A leucine flanked by a lysine and an asparagine marked a loop of the target, a GIY-YIG nuclease family protein from Bacillaceae. The starting binder, a nanobody, met this loop and paired its CDR2 backbone with the target's N-terminal strand. All structures and binding outcomes here were computed, not measured.

Target sequence: MYVEIDGLHCSVIDIDTIDTKKHFGFIYVTINKLNGKLYLGKKAFRLKNGKVNAWRSYLGSGKEIKRQIQQYGKENFTRYILALGRTSDELTQLEIEYIRKFGAHESGKWLNVRVGSALIRGKP

Starting nanobody, numbered sequentially along the chain: EVQLVESGGGQVETGGSLRLSCQASGSTSSIGNMAWFRQRPGKEREFVATIFETGSVKTYGSSVKGRFTISRDNAKSTVYLQMNSLKPEDTAVYYCYAYYPGGNSWGQGTQVTVSS

Backbone model:
Amino acid sequence: MYVEIDGLHCSVIDIDTIDTKKHFGFIYVTINKLNGKLYLGKKAFRLKNGKVNAWRSYLGSGKEIKRQIQQYGKENFTRYILALGRTSDELTQLEIEYIRKFGAHESGKWLNVRVGSALIRGKP
Amino acid sequence: EVQLVESGGGQVETGGSLRLSCQASGSTSSIGNMAWFRQRPGKEREFVATIFETGSVKTYGSSVKGRFTISRDNAKSTVYLQMNSLKPEDTAVYYCYAYYPGGNSWGQGTQVTVSS
């Protein structure tokens, strides 16, 4: 399976093939099935105490995606995992690359707002 | 309620092309994503392609990569599947799908037969 966003293709990772012991976290896109709004994010598999978090159901924690989830209900969202990172630094670099690739901080179709030090600053 | 009617199925030779259409009627302004699924002989129904409301986001099954293109015309409440480079394993009943608040709808399907 693969996803295409404005003609740009990414393979989708099968959630059931992921070994959370071998990877730090993942890059994903969450999509509102009713209005097509998009959110790009990253998520680590583990909490600081080493336990696996609720990553299988995680849709995003940014201000605008949370607002949309509250408004529409989580059942109206789908999520695609696009990449895995082996370390925290690799995952951060992947997130920057995907934001640049898709222009994911542009208003309009993306729910990503201007982000702090961990994300790309400026225009794609 | 949304009703879906597929058209454009038929018989075609290997390497040929077909274009499927699916027109929605009823409460069409509320439709979100639309999709195509197929059921091959003796197999379960499988995902083919999805297009989201804006048309900027599409997803495809691996078996149709680079051969099929999904598109939509929201003014006509219609979704299309352009099928190129058809193979015998593409022989199936193709179903249209629409997602909307409070539910979803399936078409009755259209037969595509790809001969050797």

## Positions 33 and 101

The first mutant changed binder asparagine 33 to tryptophan (CDR1) and proline 101 to phenylalanine (CDR3). Asn33 had shared a backbone hydrogen bond with target Lys33, and Pro101 had rested against target Leu34. Compared with the start, the pair produced much looser predicted binding. Both rings touched the same partners, but the hydrogen bond disappeared, perhaps because the added bulk held the backbones apart.

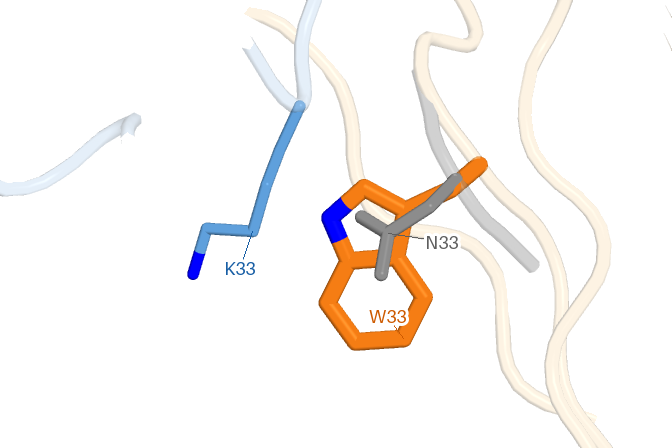
Asparagine 33 to tryptophan beside target Lys33, with the old side chain gray, the new one orange and the target blue. Only one of the repeated predictions is pictured each time, with dashes for its possible hydrogen bonds; the description keeps to bonds found in a majority of the models.

## Position 100

Binder tyrosine 100 to phenylalanine removed a hydroxyl from a CDR3 residue that grazed target Leu34. The substitution seemed to strongly disfavor the modelled complex. No reliable pose emerged, and so faint a contact did not explain why.

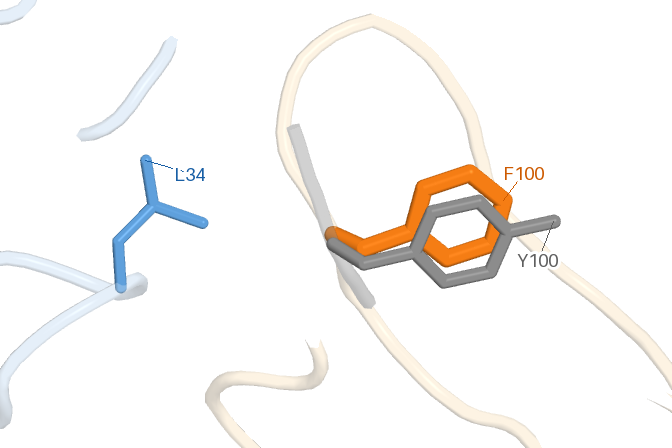
Tyrosine 100 to phenylalanine, overlaid on the earlier pose near target Leu34.

## Positions 31 and 99

Binder isoleucine 31 to methionine (CDR1) accompanied tyrosine 99 to phenylalanine (CDR3). The isoleucine had brushed target Leu34. The tyrosine had lain against target Lys33 and Leu34, hydrogen bonding to Asn76 and the Glu75 backbone. Together the substitutions greatly weakened predicted binding. The binder could not be placed confidently, and neither change could be singled out.

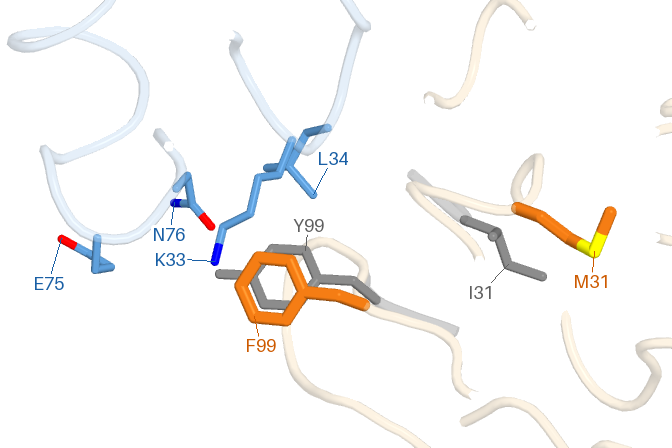
Isoleucine 31 to methionine and tyrosine 99 to phenylalanine, overlaid near target Lys33, Leu34, Glu75 and Asn76.

## Positions 56 and 99

This mutant combined serine 56 to glutamate (CDR2) with tyrosine 99 to arginine. Ser56 had touched target Lys109 and bonded backbone to backbone with Asp6, while the tyrosine bridged two target loops. The predicted effect was neutral, and the starting design was kept. Glu56 gained a salt bridge to target Lys109 but sat near Asp6. Arg99 still bonded to target Asn76, but lost Glu75 and lay near Lys33. Like charges may have offset the new attraction.

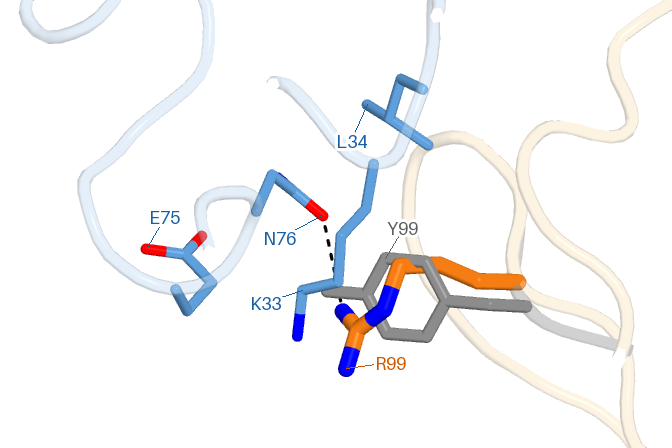
Tyrosine 99 to arginine among target Lys33, Leu34, Glu75 and Asn76.

## Positions 32 and 99

Binder glycine 32 to leucine, where CDR1 skimmed target Lys33 and Leu34, was paired with tyrosine 99 to phenylalanine against the same loop. Predicted affinity was severely compromised. No dependable pose was found. Leucine may have crowded the loop, although it was not tested alone.

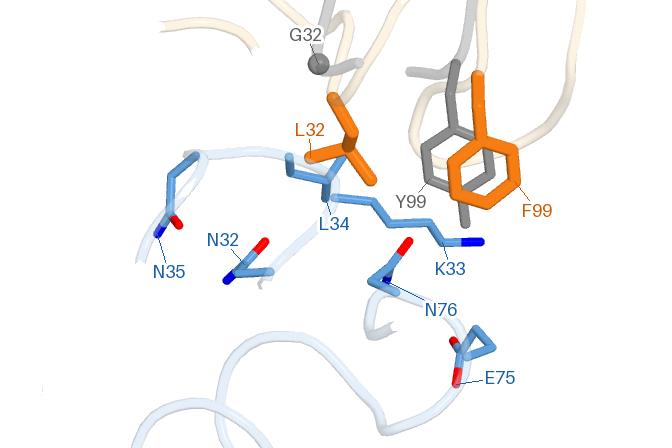
Glycine 32 to leucine and tyrosine 99 to phenylalanine, overlaid near target Lys33, Leu34 and Asn76.

## Position 57

Valine 57 to tryptophan enlarged a CDR2 side chain nestled among target Ile5, Ile31 and Leu38. With this substitution, binding was expected to weaken sharply. The model gave no trustworthy arrangement, plausibly because an indole was too large for this aliphatic patch.

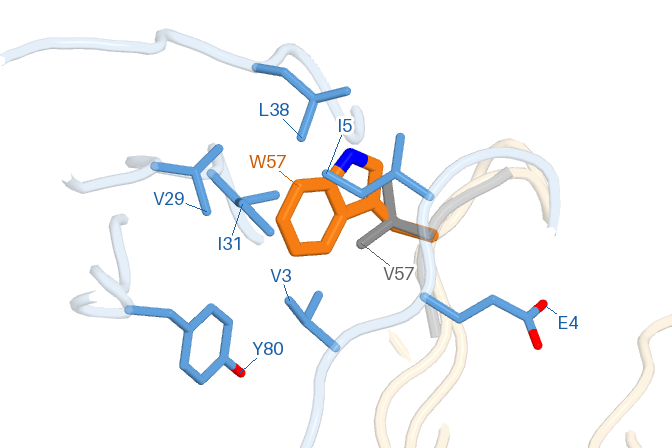
Valine 57 to tryptophan, overlaid on the earlier pose near target Ile5, Ile31 and Leu38.

## Positions 53 and 101

Binder glutamate 53 to asparagine (CDR2) and proline 101 to arginine replaced residues touching target Asn35 and Leu34, respectively. The pair produced tighter predicted binding and became the best design so far. Both contacts persisted, and Arg101 also reached Tyr72 on a target helix. That longer reach, the removal of an acid, or both may have helped.

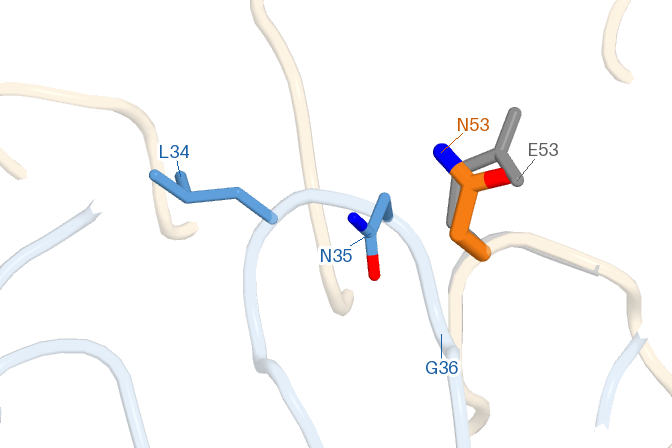
Glutamate 53 to asparagine beside target Leu34, Asn35 and Gly36.

## Position 99

Tyrosine 99 to phenylalanine, now alone, removed the binder hydroxyl at target Glu75 and Asn76. Relative to the best design so far, it seemed to leave predicted complex formation unaffected, and was not retained. The hydrogen bonds vanished, but the ring lay against target Lys33, Leu34 and Asn76. Packing apparently sufficed, casting suspicion on the earlier companion substitutions at binder positions 31 and 32, although the background had changed.

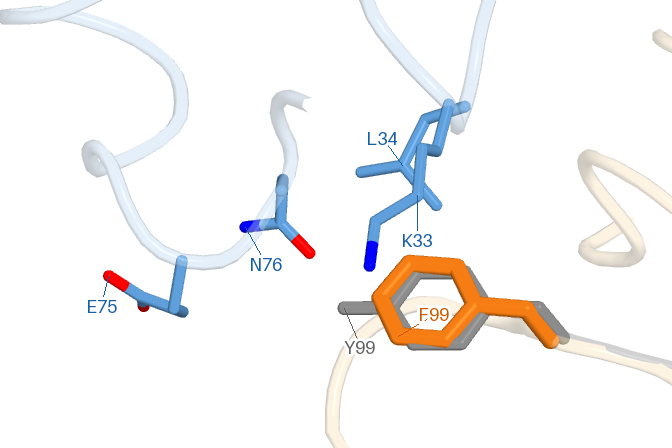
Tyrosine 99 to phenylalanine among target Lys33, Leu34, Glu75 and Asn76.

## Position 57 revisited

Binder valine 57 to glutamine put an amide where valine touched target Ile5 and Leu38. It greatly weakened predicted binding. The binder took a different pose, with Gln57 only grazing target Lys33. Taken with tryptophan, this suggested a patch suited to a small, nonpolar side chain.

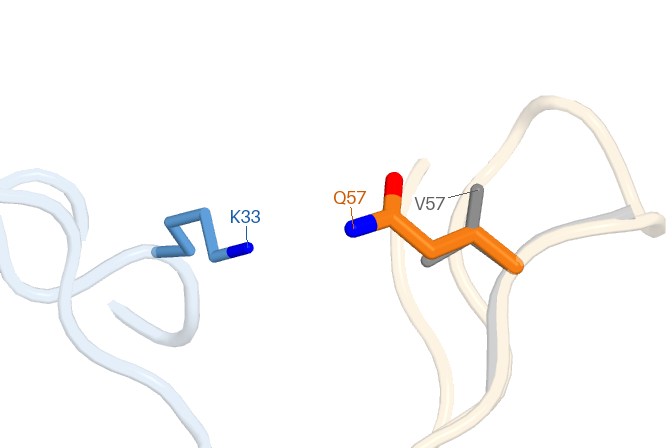
Valine 57 to glutamine near target Lys33, with the old binder overlaid on the new pose.

## Position 55

Glycine 55 to aspartate added a charge at a CDR2 position lacking any consistent target contact. The predicted effect was favorable, and the substitution was carried forward. Asp55 found no steady partner either, and binder Phe52 lost touch with target Tyr80, so the contacts left the gain unexplained.

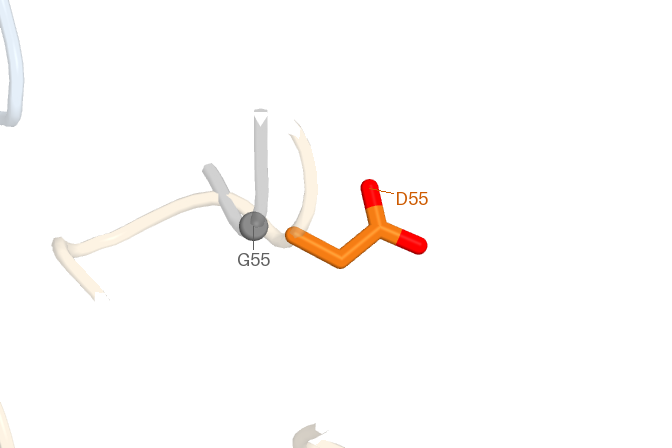
Glycine 55 to aspartate, with no target residue close enough to draw.

## Position 31

Binder isoleucine 31 to arginine replaced a residue in glancing contact with target Leu34. Computed affinity was badly compromised. Arg31 made no lasting contact, and binder Tyr99 and Phe52 parted from target Leu34 and Thr78, respectively. The isoleucine may have helped position the binder's loops.

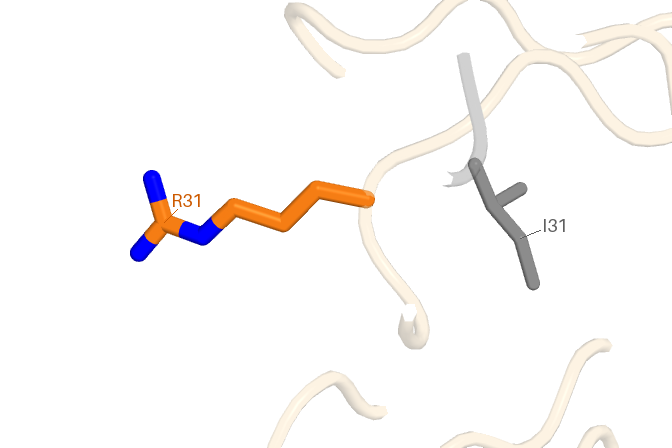
Isoleucine 31 to arginine, with the old binder overlaid on the new pose and no target residue nearby.

## Positions 28 and 56

Threonine 28 to proline altered a CDR1 residue without a steady partner, while serine 56 to tyrosine altered one bonded to the backbone of target Asp6. With both introduced, binding was expected to stay about the same, and neither was kept. Tyr56 preserved the bond and leaned on target Asp6, Leu38 and Lys109, but binder Tyr60 lost its packing against target Tyr2, possibly cancelling any gain.

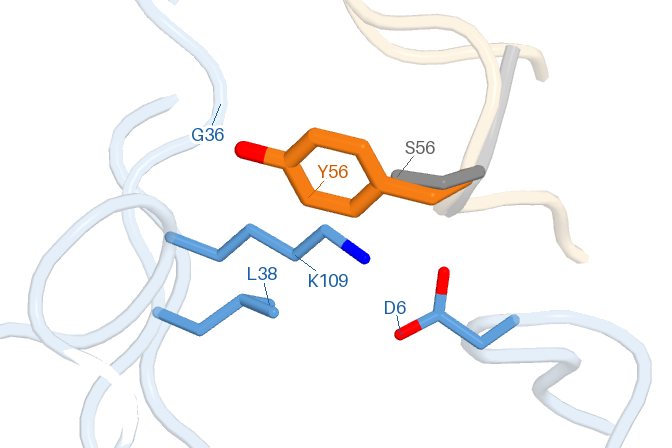
Serine 56 to tyrosine among target Asp6, Gly36, Leu38 and Lys109.

## Position 32

Binder glycine 32 to glutamate added a side chain where CDR1 passed target Lys33 and Leu34. Compared with the best design so far, it produced far looser predicted binding. As with leucine, no convincing pose emerged, suggesting a need for glycine's small size or backbone freedom.

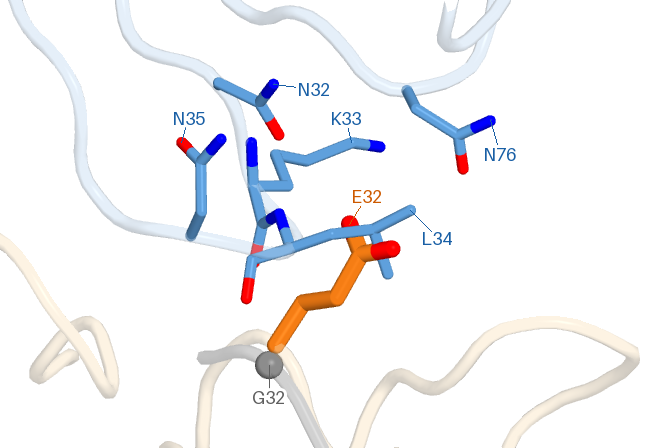
Glycine 32 to glutamate, overlaid on the earlier pose near target Lys33, Leu34 and Asn35.

## Positions 58 and 101

Lysine 58 to threonine (CDR2) came with arginine 101 to valine. The lysine had packed against target Glu4 and bonded to its backbone, and the arginine had spanned target Leu34 and Tyr72. The pair seemed to strongly disfavor the computed complex. The backbone bond and Leu34 contact survived, but packing against Glu4 and Tyr72 did not, probably because both replacements were too short.

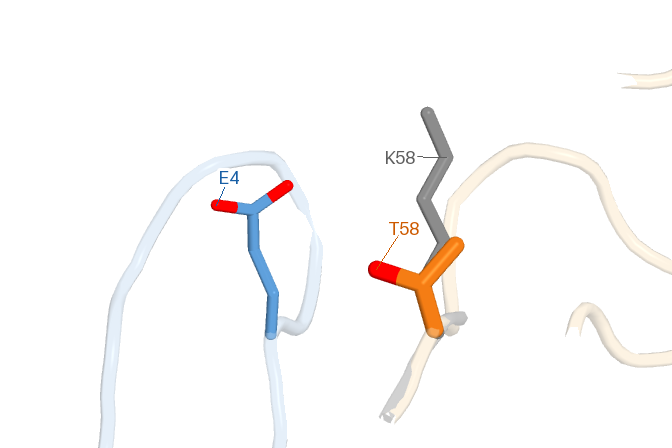
Lysine 58 to threonine opposite target Glu4.

## Positions 52 and 99

Phenylalanine 52 to methionine removed a CDR2 ring seated on target Ile31, Lys33 and Thr78, while tyrosine 99 to phenylalanine again removed the hydroxyl by target Glu75 and Asn76. Together they greatly weakened predicted binding. Met52 kept target Ile31 and met Gly36 but lost the other two, and Phe99 packed as it had alone. Since that earlier mutant was neutral, losing the ring at 52 was the likelier cause.

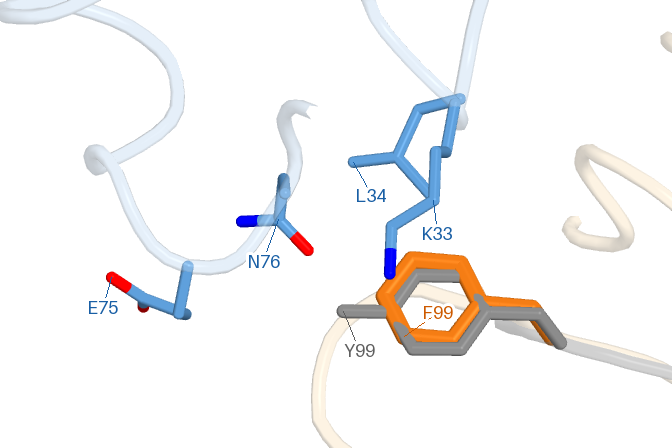
Tyrosine 99 to phenylalanine beside target Lys33, Leu34, Glu75 and Asn76.

## Positions 52 and 58

Binder phenylalanine 52 to proline and lysine 58 to asparagine changed partners of target Ile31 and Glu4. The predicted effect was highly detrimental. The pose changed, and neither new residue held a contact. Proline may have distorted CDR2, but the two effects could not be separated.

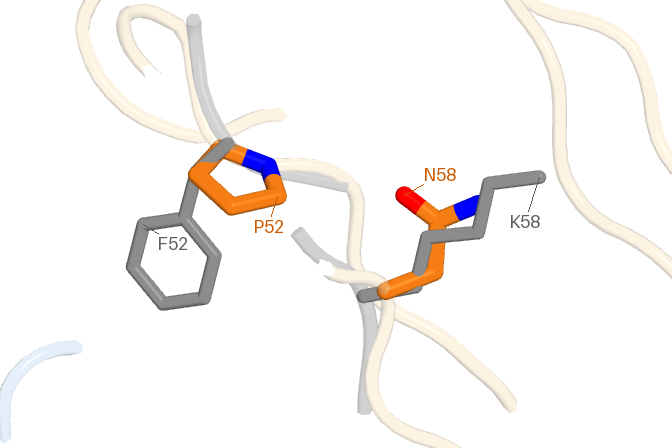
Phenylalanine 52 to proline and lysine 58 to asparagine, with the old binder overlaid on the new pose and no target residue nearby.

## Positions 58 and 100

Binder lysine 58 to tyrosine, opposite target Glu4, was joined by tyrosine 100 to methionine, at the fringe of target Leu34. Predicted affinity improved, and both were kept. The new residues preserved the old contacts, while binder Thr54 gained target Gly36 and Lys109. Slightly reseated loops may have helped, though neither substitution could claim the credit. Position 100 evidently did not always need a hydroxyl.

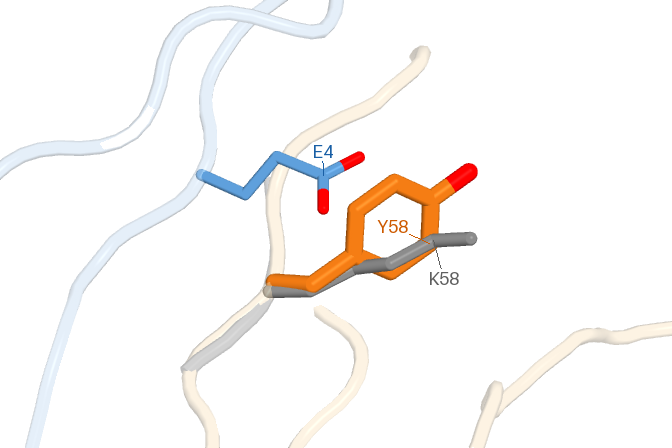
Lysine 58 to tyrosine opposite target Glu4.

## What the predictions favored

This last mutant was the best overall, predicted to bind far better than the start. It carried Asn53, Asp55, Tyr58, Met100 and Arg101.

Final sequence: EVQLVESGGGQVETGGSLRLSCQASGSTSSIGNMAWFRQRPGKEREFVATIFNTDSVYTYGSSVKGRFTISRDNAKSTVYLQMNSLKPEDTAVYYCYAYMRGGNSWGQGTQVTVSS

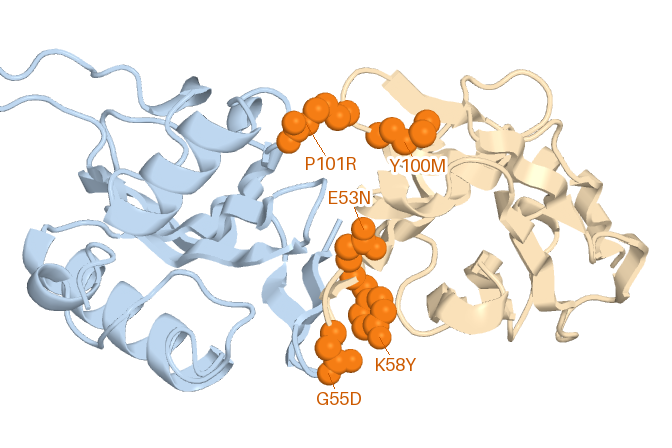
The final complex, with the target pale blue, the binder pale orange and side chains differing from the start as orange spheres.

The predictions favored a binder whose backbone at 56, 58 and 60 paired with target Asp6, Glu4 and Tyr2. Along that stretch, position 56 tolerated varied side chains, 57 suited a compact hydrophobic valine, and 58 appeared to prefer lysine or tyrosine, long enough to lie against target Glu4. Rings were favored at binder 52, against target Ile31, and at 99, against target Lys33 and Leu34, where the hydroxyl was dispensable. Binder Arg101, reaching target Tyr72, was favored together with Asn53, as was Met100 with Tyr58. Asp55 helped for no clear reason.

The predictions argued against replacing binder Gly32 or Ile31, putting a large or polar residue at 57, introducing bulky rings at both 33 and 101, or shortening 58 and 101 together.